# Mutating a minibinder against a Pseudomonas NIPSNAP protein

The target was a NIPSNAP family protein from an unclassified Pseudomonas, or possibly one domain of it.

Target sequence: MITCHLKYQIDPYQIEAFEHYSKLWIGIVNRMGGTHHGYFLPAEGASNVAYCLFSFPSLSDYERYRKESETDPECISTFALAQEKRFIVSSERTFLRPVLD

Starting 83-residue minibinder: SIANISLKELKRLLKKIDKVPPKDYRAGFIFLTRLLQALLEKRREMKENGEDEDEDLAEEIEEKIRLTARMVVIFMKKLGASF

Predicted complex (target, then binder):
Amino acid sequence: MITCHLKYQIDPYQIEAFEHYSKLWIGIVNRMGGTHHGYFLPAEGASNVAYCLFSFPSLSDYERYRKESETDPECISTFALAQEKRFIVSSERTFLRPVLD
Amino acid sequence: SIANISLKELKRLLKKIDKVPPKDYRAGFIFLTRLLQALLEKRREMKENGEDEDEDLAEEIEEKIRLTARMVVIFMKKLGASF
Repeated sequence: MITCHLKYQIDPYQIEAFEHYSKLWIGIVNRMGGTHHGYFLPAEGASNVAYCLFSFPSLSDYERYRKESETDPECISTFALAQEKRFIVSSERTFLRPVLD
Repeated sequence: SIANISLKELKRLLKKIDKVPPKDYRAGFIFLTRLLQALLEKRREMKENGEDEDEDLAEEIEEKIRLTARMVVIFMKKLGASF
């Protein structure tokens, strides 16, 4: 089991667009062999930082998911939305070993 | 609804994609992104209505989605995006 942690720097004037984007990705990841643990949007403190976590059975399963996403129409539509609206300023991806009890 | 676009018209757009001048890349990208969204919504509605049991309709909507998604990717690359 491998967990991907994403930290987003987002446009605080487009939080609603980012929230819509996040709901699309929750569905996509769950359909494509992952387990999405959710998105976490600004509530108190910084207005421009969000996080998400999702897992795959292995890093090779994640790599296969990334390759397939390049031709999946729902993934393409969601990538295009982010490129059009520019609500993501930057992101940082980290792969972690989960400890769940 | 733009989702009623014919497969013939989509194939014509694909043939002309290399002739689109750079000043129109963003307008083309937005149009194709909206079209892709409409086609995906139409496919979802067809499944809810049982229309996806008609093999010809199911094949037609899938081909439209594939061609449109391909054109969206081409425009994202023209605009300097990377996956």

The site was a mostly helical stretch of the target from Arg66 to Arg86, where nonpolar Pro73, Ile76, Phe79 and Ala80 lay among acidic Glu70, Glu74 and Glu84. The binder met it with helices 2 and 3 and its C-terminal loop. Each round mutated the incumbent, the best binder so far. Every structure and effect on binding described here was computed, and none was measured.

## Round 1: Leu36→Ile and Ala69→Phe

These mutations were predicted to weaken binding greatly. Leu36, in helix 2, had rested against the target's Ser77, and Ala69, in helix 3, against its Pro73 and Ile76. The variant could not be placed reliably. An aromatic ring may have overfilled alanine's space, though the isoleucine could also have contributed.

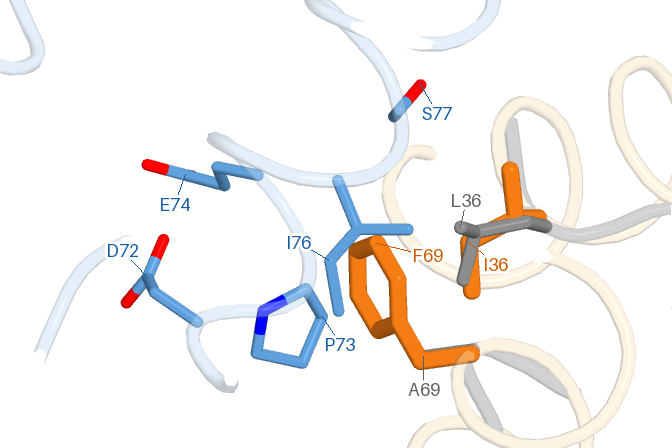
Leu36→Ile and Ala69→Phe overlaid on the earlier pose near target Pro73, Ile76 and Ser77, with old side chains gray, new ones orange and target residues blue. Throughout, dashed lines are the polar contacts of just the one model drawn; the description keeps to bonds found in a majority of the models.

## Round 2: Ile30→Val and Val72→Ala

Predicted affinity fell sharply. Val30 kept isoleucine's contact with the target's Glu84, but Ala72, in helix 3, only grazed the target's Ile76, which valine had covered. Binder Leu36 and Phe83 gained contact with Ile76, apparently without making up for the lost nonpolar packing.

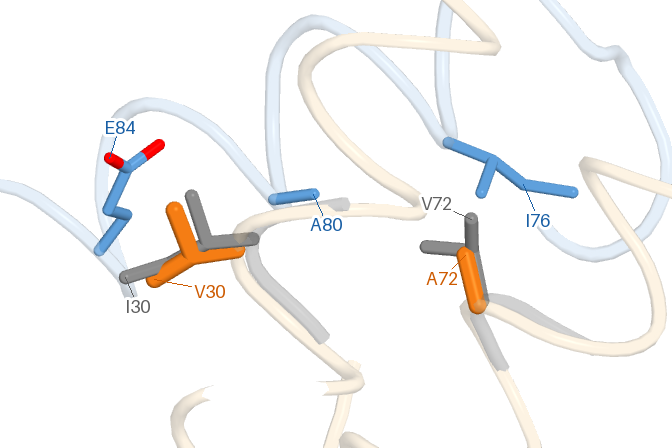
Ile30→Val and Val72→Ala with target Ile76, Ala80 and Glu84.

## Round 3: Arg34→Lys and Leu36→Asp

The modelled interaction became much weaker, and its geometry was uncertain. Both positions lay in helix 2, where Arg34 had formed a salt bridge with the target's Glu84. Lysine preserved that positive charge, whereas aspartate put a negative one where leucine had met the target's Ser77, plausibly the more disruptive change.

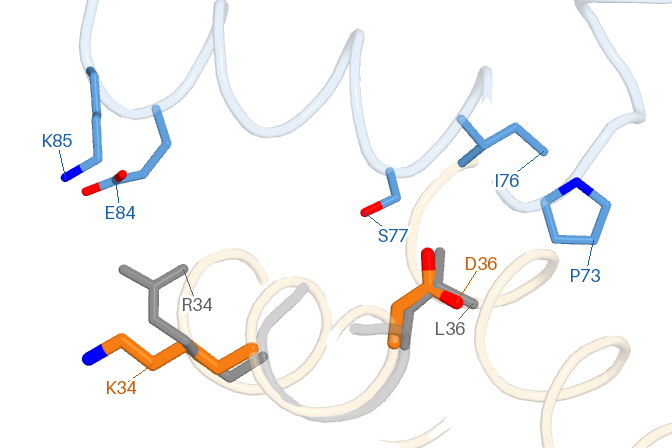
Arg34→Lys and Leu36→Asp near target Ser77 and Glu84.

## Round 4: Ile30→Lys and Val73→Arg

Predicted affinity stayed about level, and the incumbent remained. Arg73, in helix 3, traded valine's contact with target Ile76 for a salt bridge to target Glu70 and a hydrogen bond to its backbone. Meanwhile Lys30 scarcely reached target Glu84, and binder Arg26 lost its hydrogen bond to that residue's backbone. Gains and losses may have cancelled.

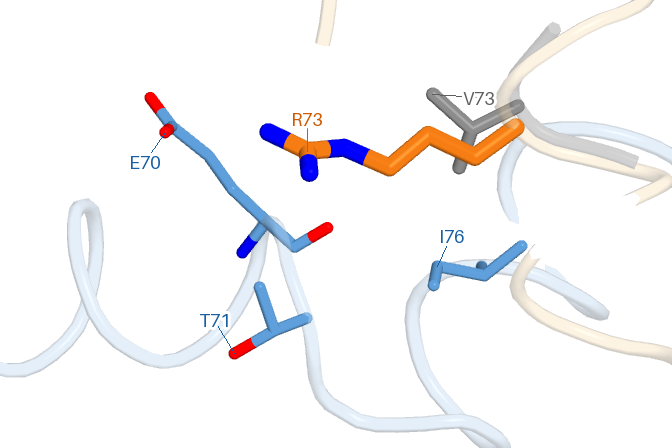
Val73→Arg with target Glu70, Thr71 and Ile76.

## Round 5: Met76→Leu and Phe83→Met

This pair was predicted to strengthen binding and became the incumbent. Leu76, in helix 3, kept methionine's contacts with target Phe79 and Gln83 but lost Ala80. At the binder's terminus, Met83 touched target Glu70 and Phe79 as phenylalanine had, added Cys75 and Ile76, and hydrogen-bonded through its backbone to target Arg66. A flexible side chain may have fitted better there, although neither mutation was tried alone.

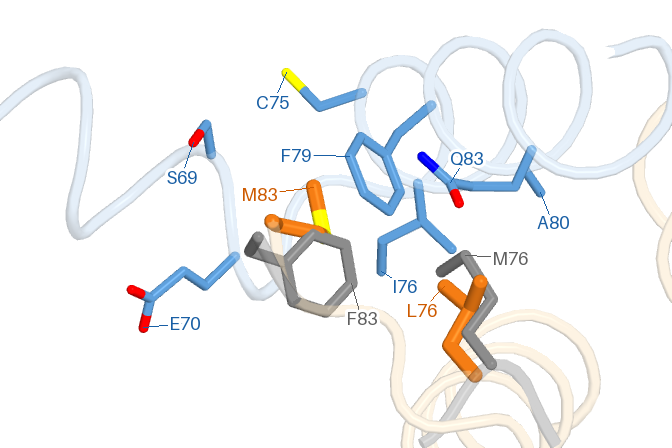
Met76→Leu and Phe83→Met among target Glu70, Cys75, Ile76, Phe79 and Gln83.

## Round 6: Leu36→Gln and Ala69→Val

A large decrease in predicted affinity followed, with no dependable model of the complex. Glutamine made the contact with target Ser77 polar, and valine added a branch where alanine had sat against target Pro73. Either could have spoiled a close fit.

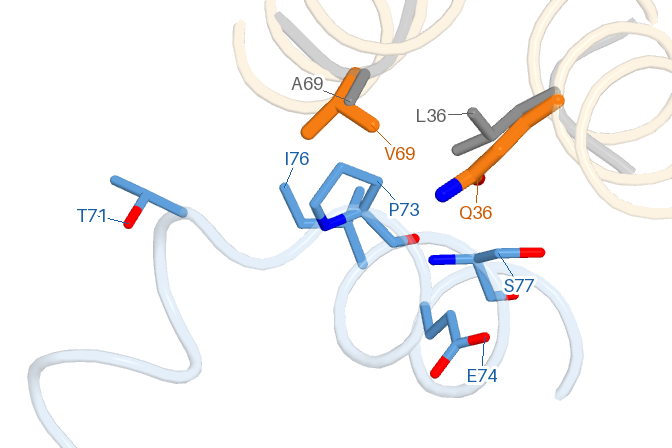
Leu36→Gln and Ala69→Val overlaid on the earlier pose near target Pro73 and Ser77.

## Round 7: Ala69→Arg and Leu76→Arg

The two arginines made the modelled interaction far weaker. The binder shifted, leaving Arg69 only brushing target Pro73, while Arg76 kept target Phe79 and exchanged Gln83 for Glu70. Binder Arg26 and Phe29 lost their hold on target Glu84 and found other partners. Long, charged side chains seemed ill suited to these formerly nonpolar contacts.

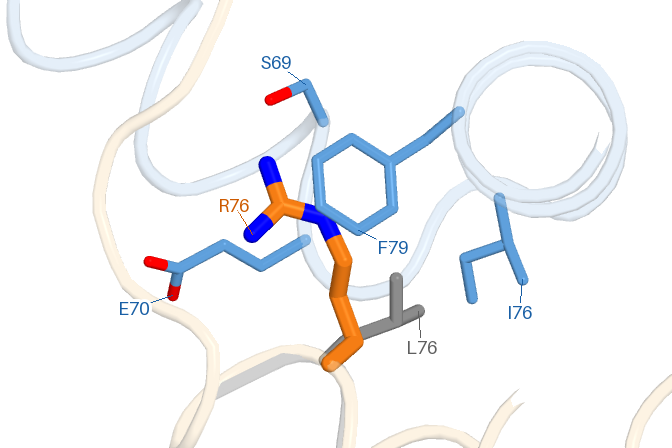
Leu76→Arg near target Glu70 and Phe79, with the old binder overlaid on the new pose.

## Round 8: Leu40→Trp and Met83→Lys

Binding was predicted to weaken severely, and no arrangement of the chains was convincing. Leu40, in helix 2, had lain against target Pro73 and Glu74, where tryptophan may have been too bulky. Lysine also brought a charge to methionine's largely nonpolar setting among target Cys75, Ile76 and Phe79.

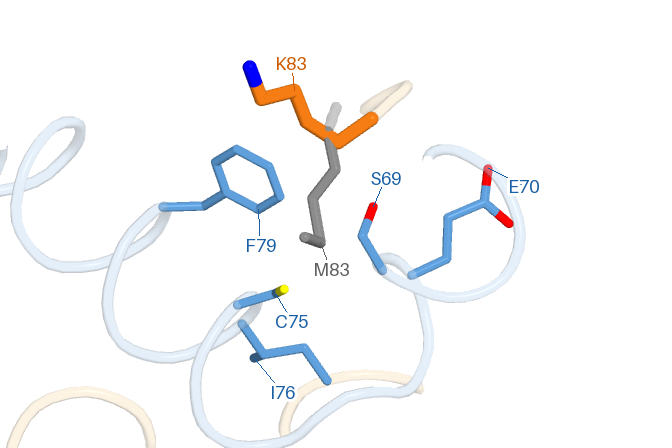
Met83→Lys near target Glu70, Cys75, Ile76 and Phe79.

## Round 9: Phe29→Val and Arg43→Val

Here predicted affinity dropped steeply. In helix 2, Phe29 had spanned target Ala80, Gln83 and Glu84, and Arg43 had formed a salt bridge with target Glu74. Neither valine kept a lasting contact, probably for lack of reach. Binder Met83 also slipped away from target Glu70 and Cys75.

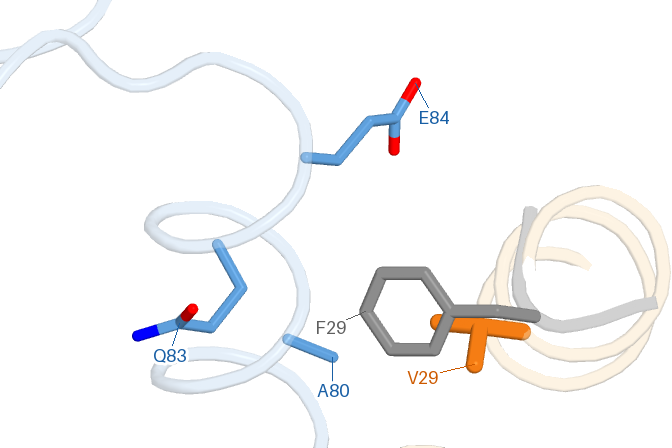
Phe29→Val with target Ala80, Gln83 and Glu84.

## Round 10: Ile30→Leu and Arg34→Phe

The result was a much weaker modelled interaction. Leu30 still leaned on target Glu84, but Phe34 gave up arginine's salt bridge to it and found no stable partner. Binder Met83 lost target Cys75 too. An aromatic ring was plausibly a poor neighbour for the target's charged Glu84 and Lys85.

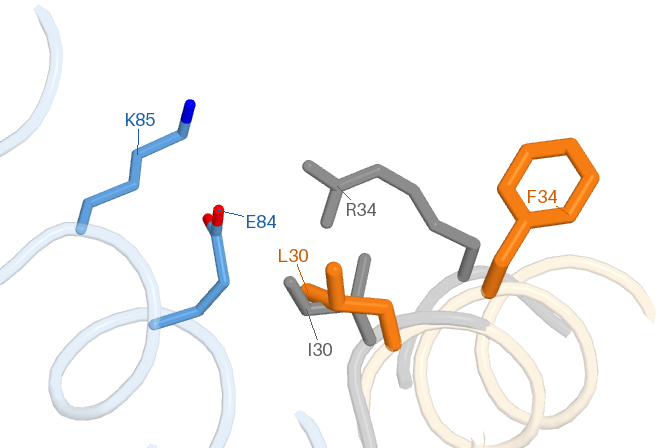
Ile30→Leu and Arg34→Phe beside target Glu84 and Lys85.

## Round 11: Arg26→Leu and Phe29→Lys

Predicted affinity decreased. Leu26, in helix 2, lost arginine's hydrogen bond to the backbone of target Glu84 and made no persistent contact. Lys29 replaced the ring's broad packing with a hydrogen bond to the backbone of target Ala80, and binder Leu76 regained Ala80. These additions apparently fell short of the contacts surrendered.

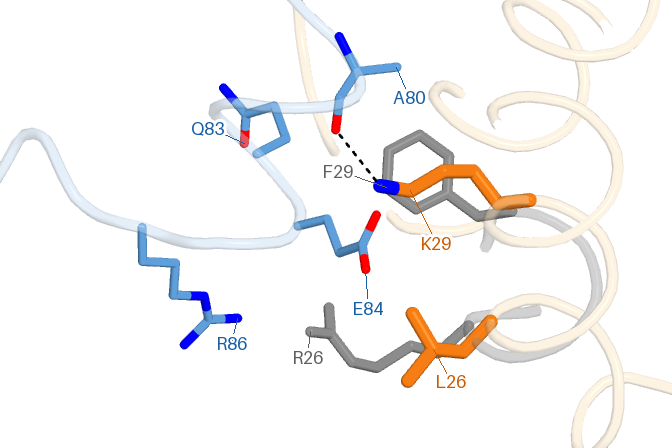
Arg26→Leu and Phe29→Lys near target Ala80, Gln83, Glu84 and Arg86.

## Round 12: Arg34→Lys and Gln37→Ala

The modelled interaction was essentially unchanged, so the incumbent stayed. Lys34 lost the salt bridge and only skimmed target Glu84. Position 37, in helix 2, was marginal to target Ser77 before and after, and binder Leu36 picked up target Ile76. The bridge thus seemed dispensable here, which pointed to Leu36→Asp as the likelier problem in round 3.

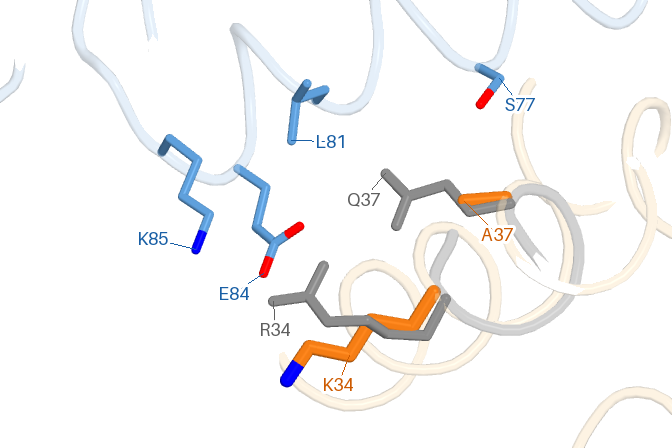
Arg34→Lys and Gln37→Ala with target Ser77, Leu81, Glu84 and Lys85.

## Round 13: Arg34→Ala and Ala69→Leu

Together these were predicted to weaken binding drastically, leaving the binder's position unresolved. Ala34 removed the positive charge beside target Glu84, and Leu69 added bulk against target Pro73. Every enlargement of Ala69 had accompanied a large predicted loss, suggesting tight space, but each had come with another mutation.

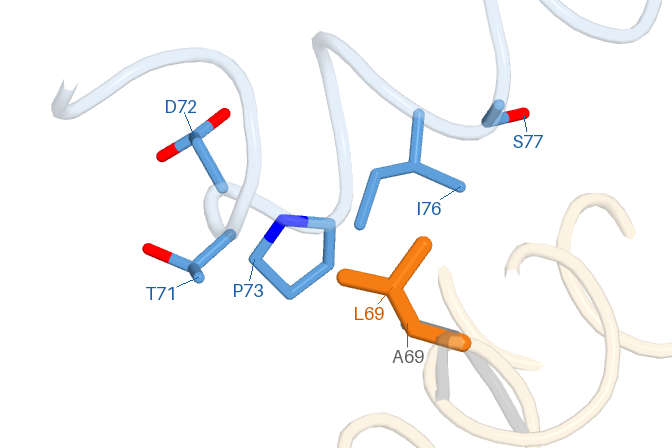
Ala69→Leu overlaid on the earlier pose near target Pro73, Ile76 and Ser77.

## Round 14: Thr33→His and Leu40→His

With the histidines, predicted affinity was far lower. Thr33, in helix 2, had sat against target Ala80, and Leu40 against target Pro73 and Glu74. Rigid, polar rings may have fitted these spots badly, but the model was too uncertain to show how.

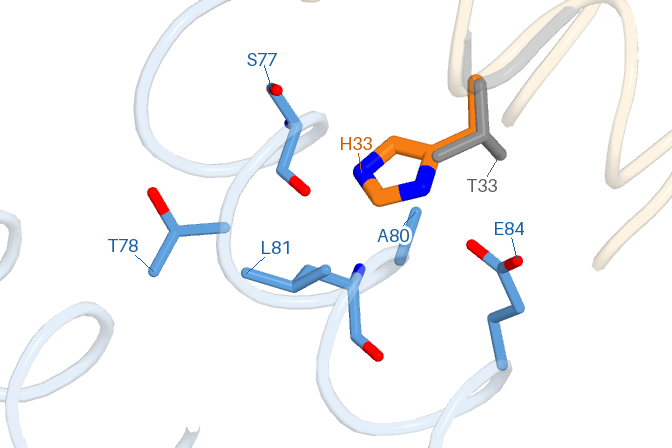
Thr33→His overlaid on the earlier pose near target Ser77, Ala80 and Leu81.

## Round 15: Arg26→Trp and Ala81→Ile

The modelled interaction got stronger, and this variant became the incumbent. Arg26 had hydrogen-bonded to target Glu84 but sat near the like-charged target Arg86; tryptophan lay against both, presumably relieving repulsion. Ile81, in the terminal loop, kept alanine's contact with target Gln83 and reached target Phe79. Binder Leu76 lost Gln83 and Met83 lost target Cys75. Either new side chain could have supplied the gain.

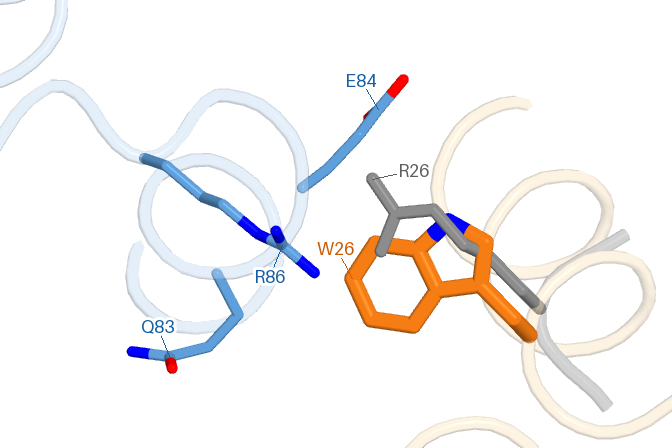
Arg26→Trp with target Gln83, Glu84 and Arg86.

## Round 16: Ile2→Met and Phe75→Met

Predicted affinity hardly moved, and neither mutation was kept. Position 2, in the N-terminal loop, and position 75, in helix 3, had no sustained contact with the target before or after, consistent with that indifference.

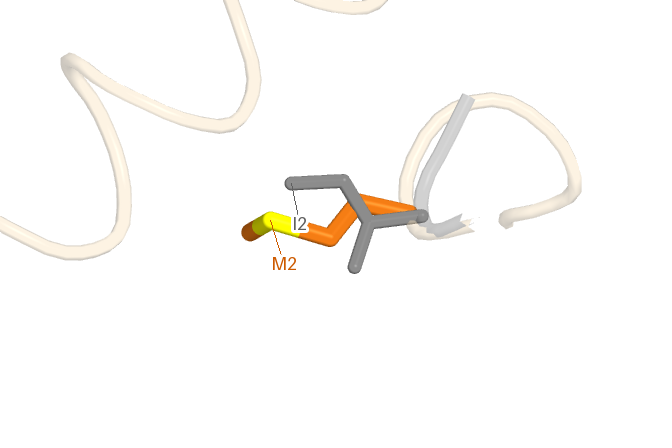
Ile2→Met, with no target residue close enough to be drawn.

## The resulting design

The best design was that of round 15, carrying Arg26→Trp, Met76→Leu, Ala81→Ile and Phe83→Met. Its interface was modelled with confidence, and it was predicted to bind more strongly than the starting binder.

Final sequence: SIANISLKELKRLLKKIDKVPPKDYWAGFIFLTRLLQALLEKRREMKENGEDEDEDLAEEIEEKIRLTARMVVIFLKKLGISM

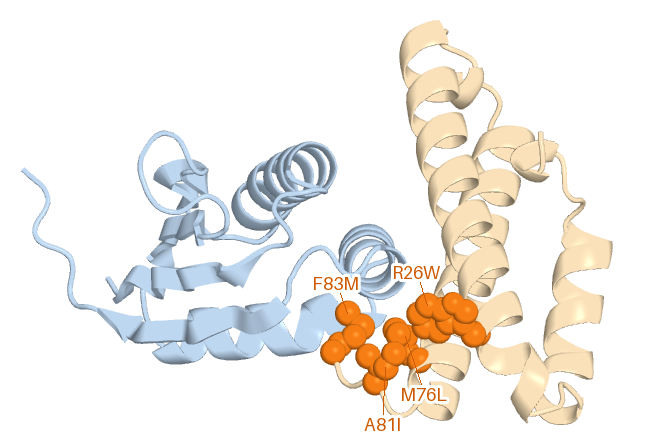
The whole final complex, with the target pale blue, the binder pale orange and side chains differing from the start as orange spheres.

## What this target wants from a binder

The predictions favored close, mostly nonpolar packing along the target's helical face. That meant binder Leu40 and a small Ala69 against target Pro73, Leu36 against Ser77, Thr33 against Ala80, and Val72 over Ile76. Around target Phe79, they favored aliphatic or thioether side chains: binder Leu76, Ile81 and Met83.

Toward the end of that face, the predictions favored aromatic rings at binder positions 29 and 26, covering target Ala80, Gln83, Glu84 and Arg86. Positive charge appeared to suit binder position 34, beside target Glu84, and position 43, beside Glu74, although neither salt bridge was shown to be essential.

The changes to avoid were enlarging the binder's Ala69, replacing Leu36, shrinking Phe29 or Val72, putting rings at 33, 34 or 40, and putting charge at 76 or 83. Because mutations always came in pairs, each of these preferences remained an inference.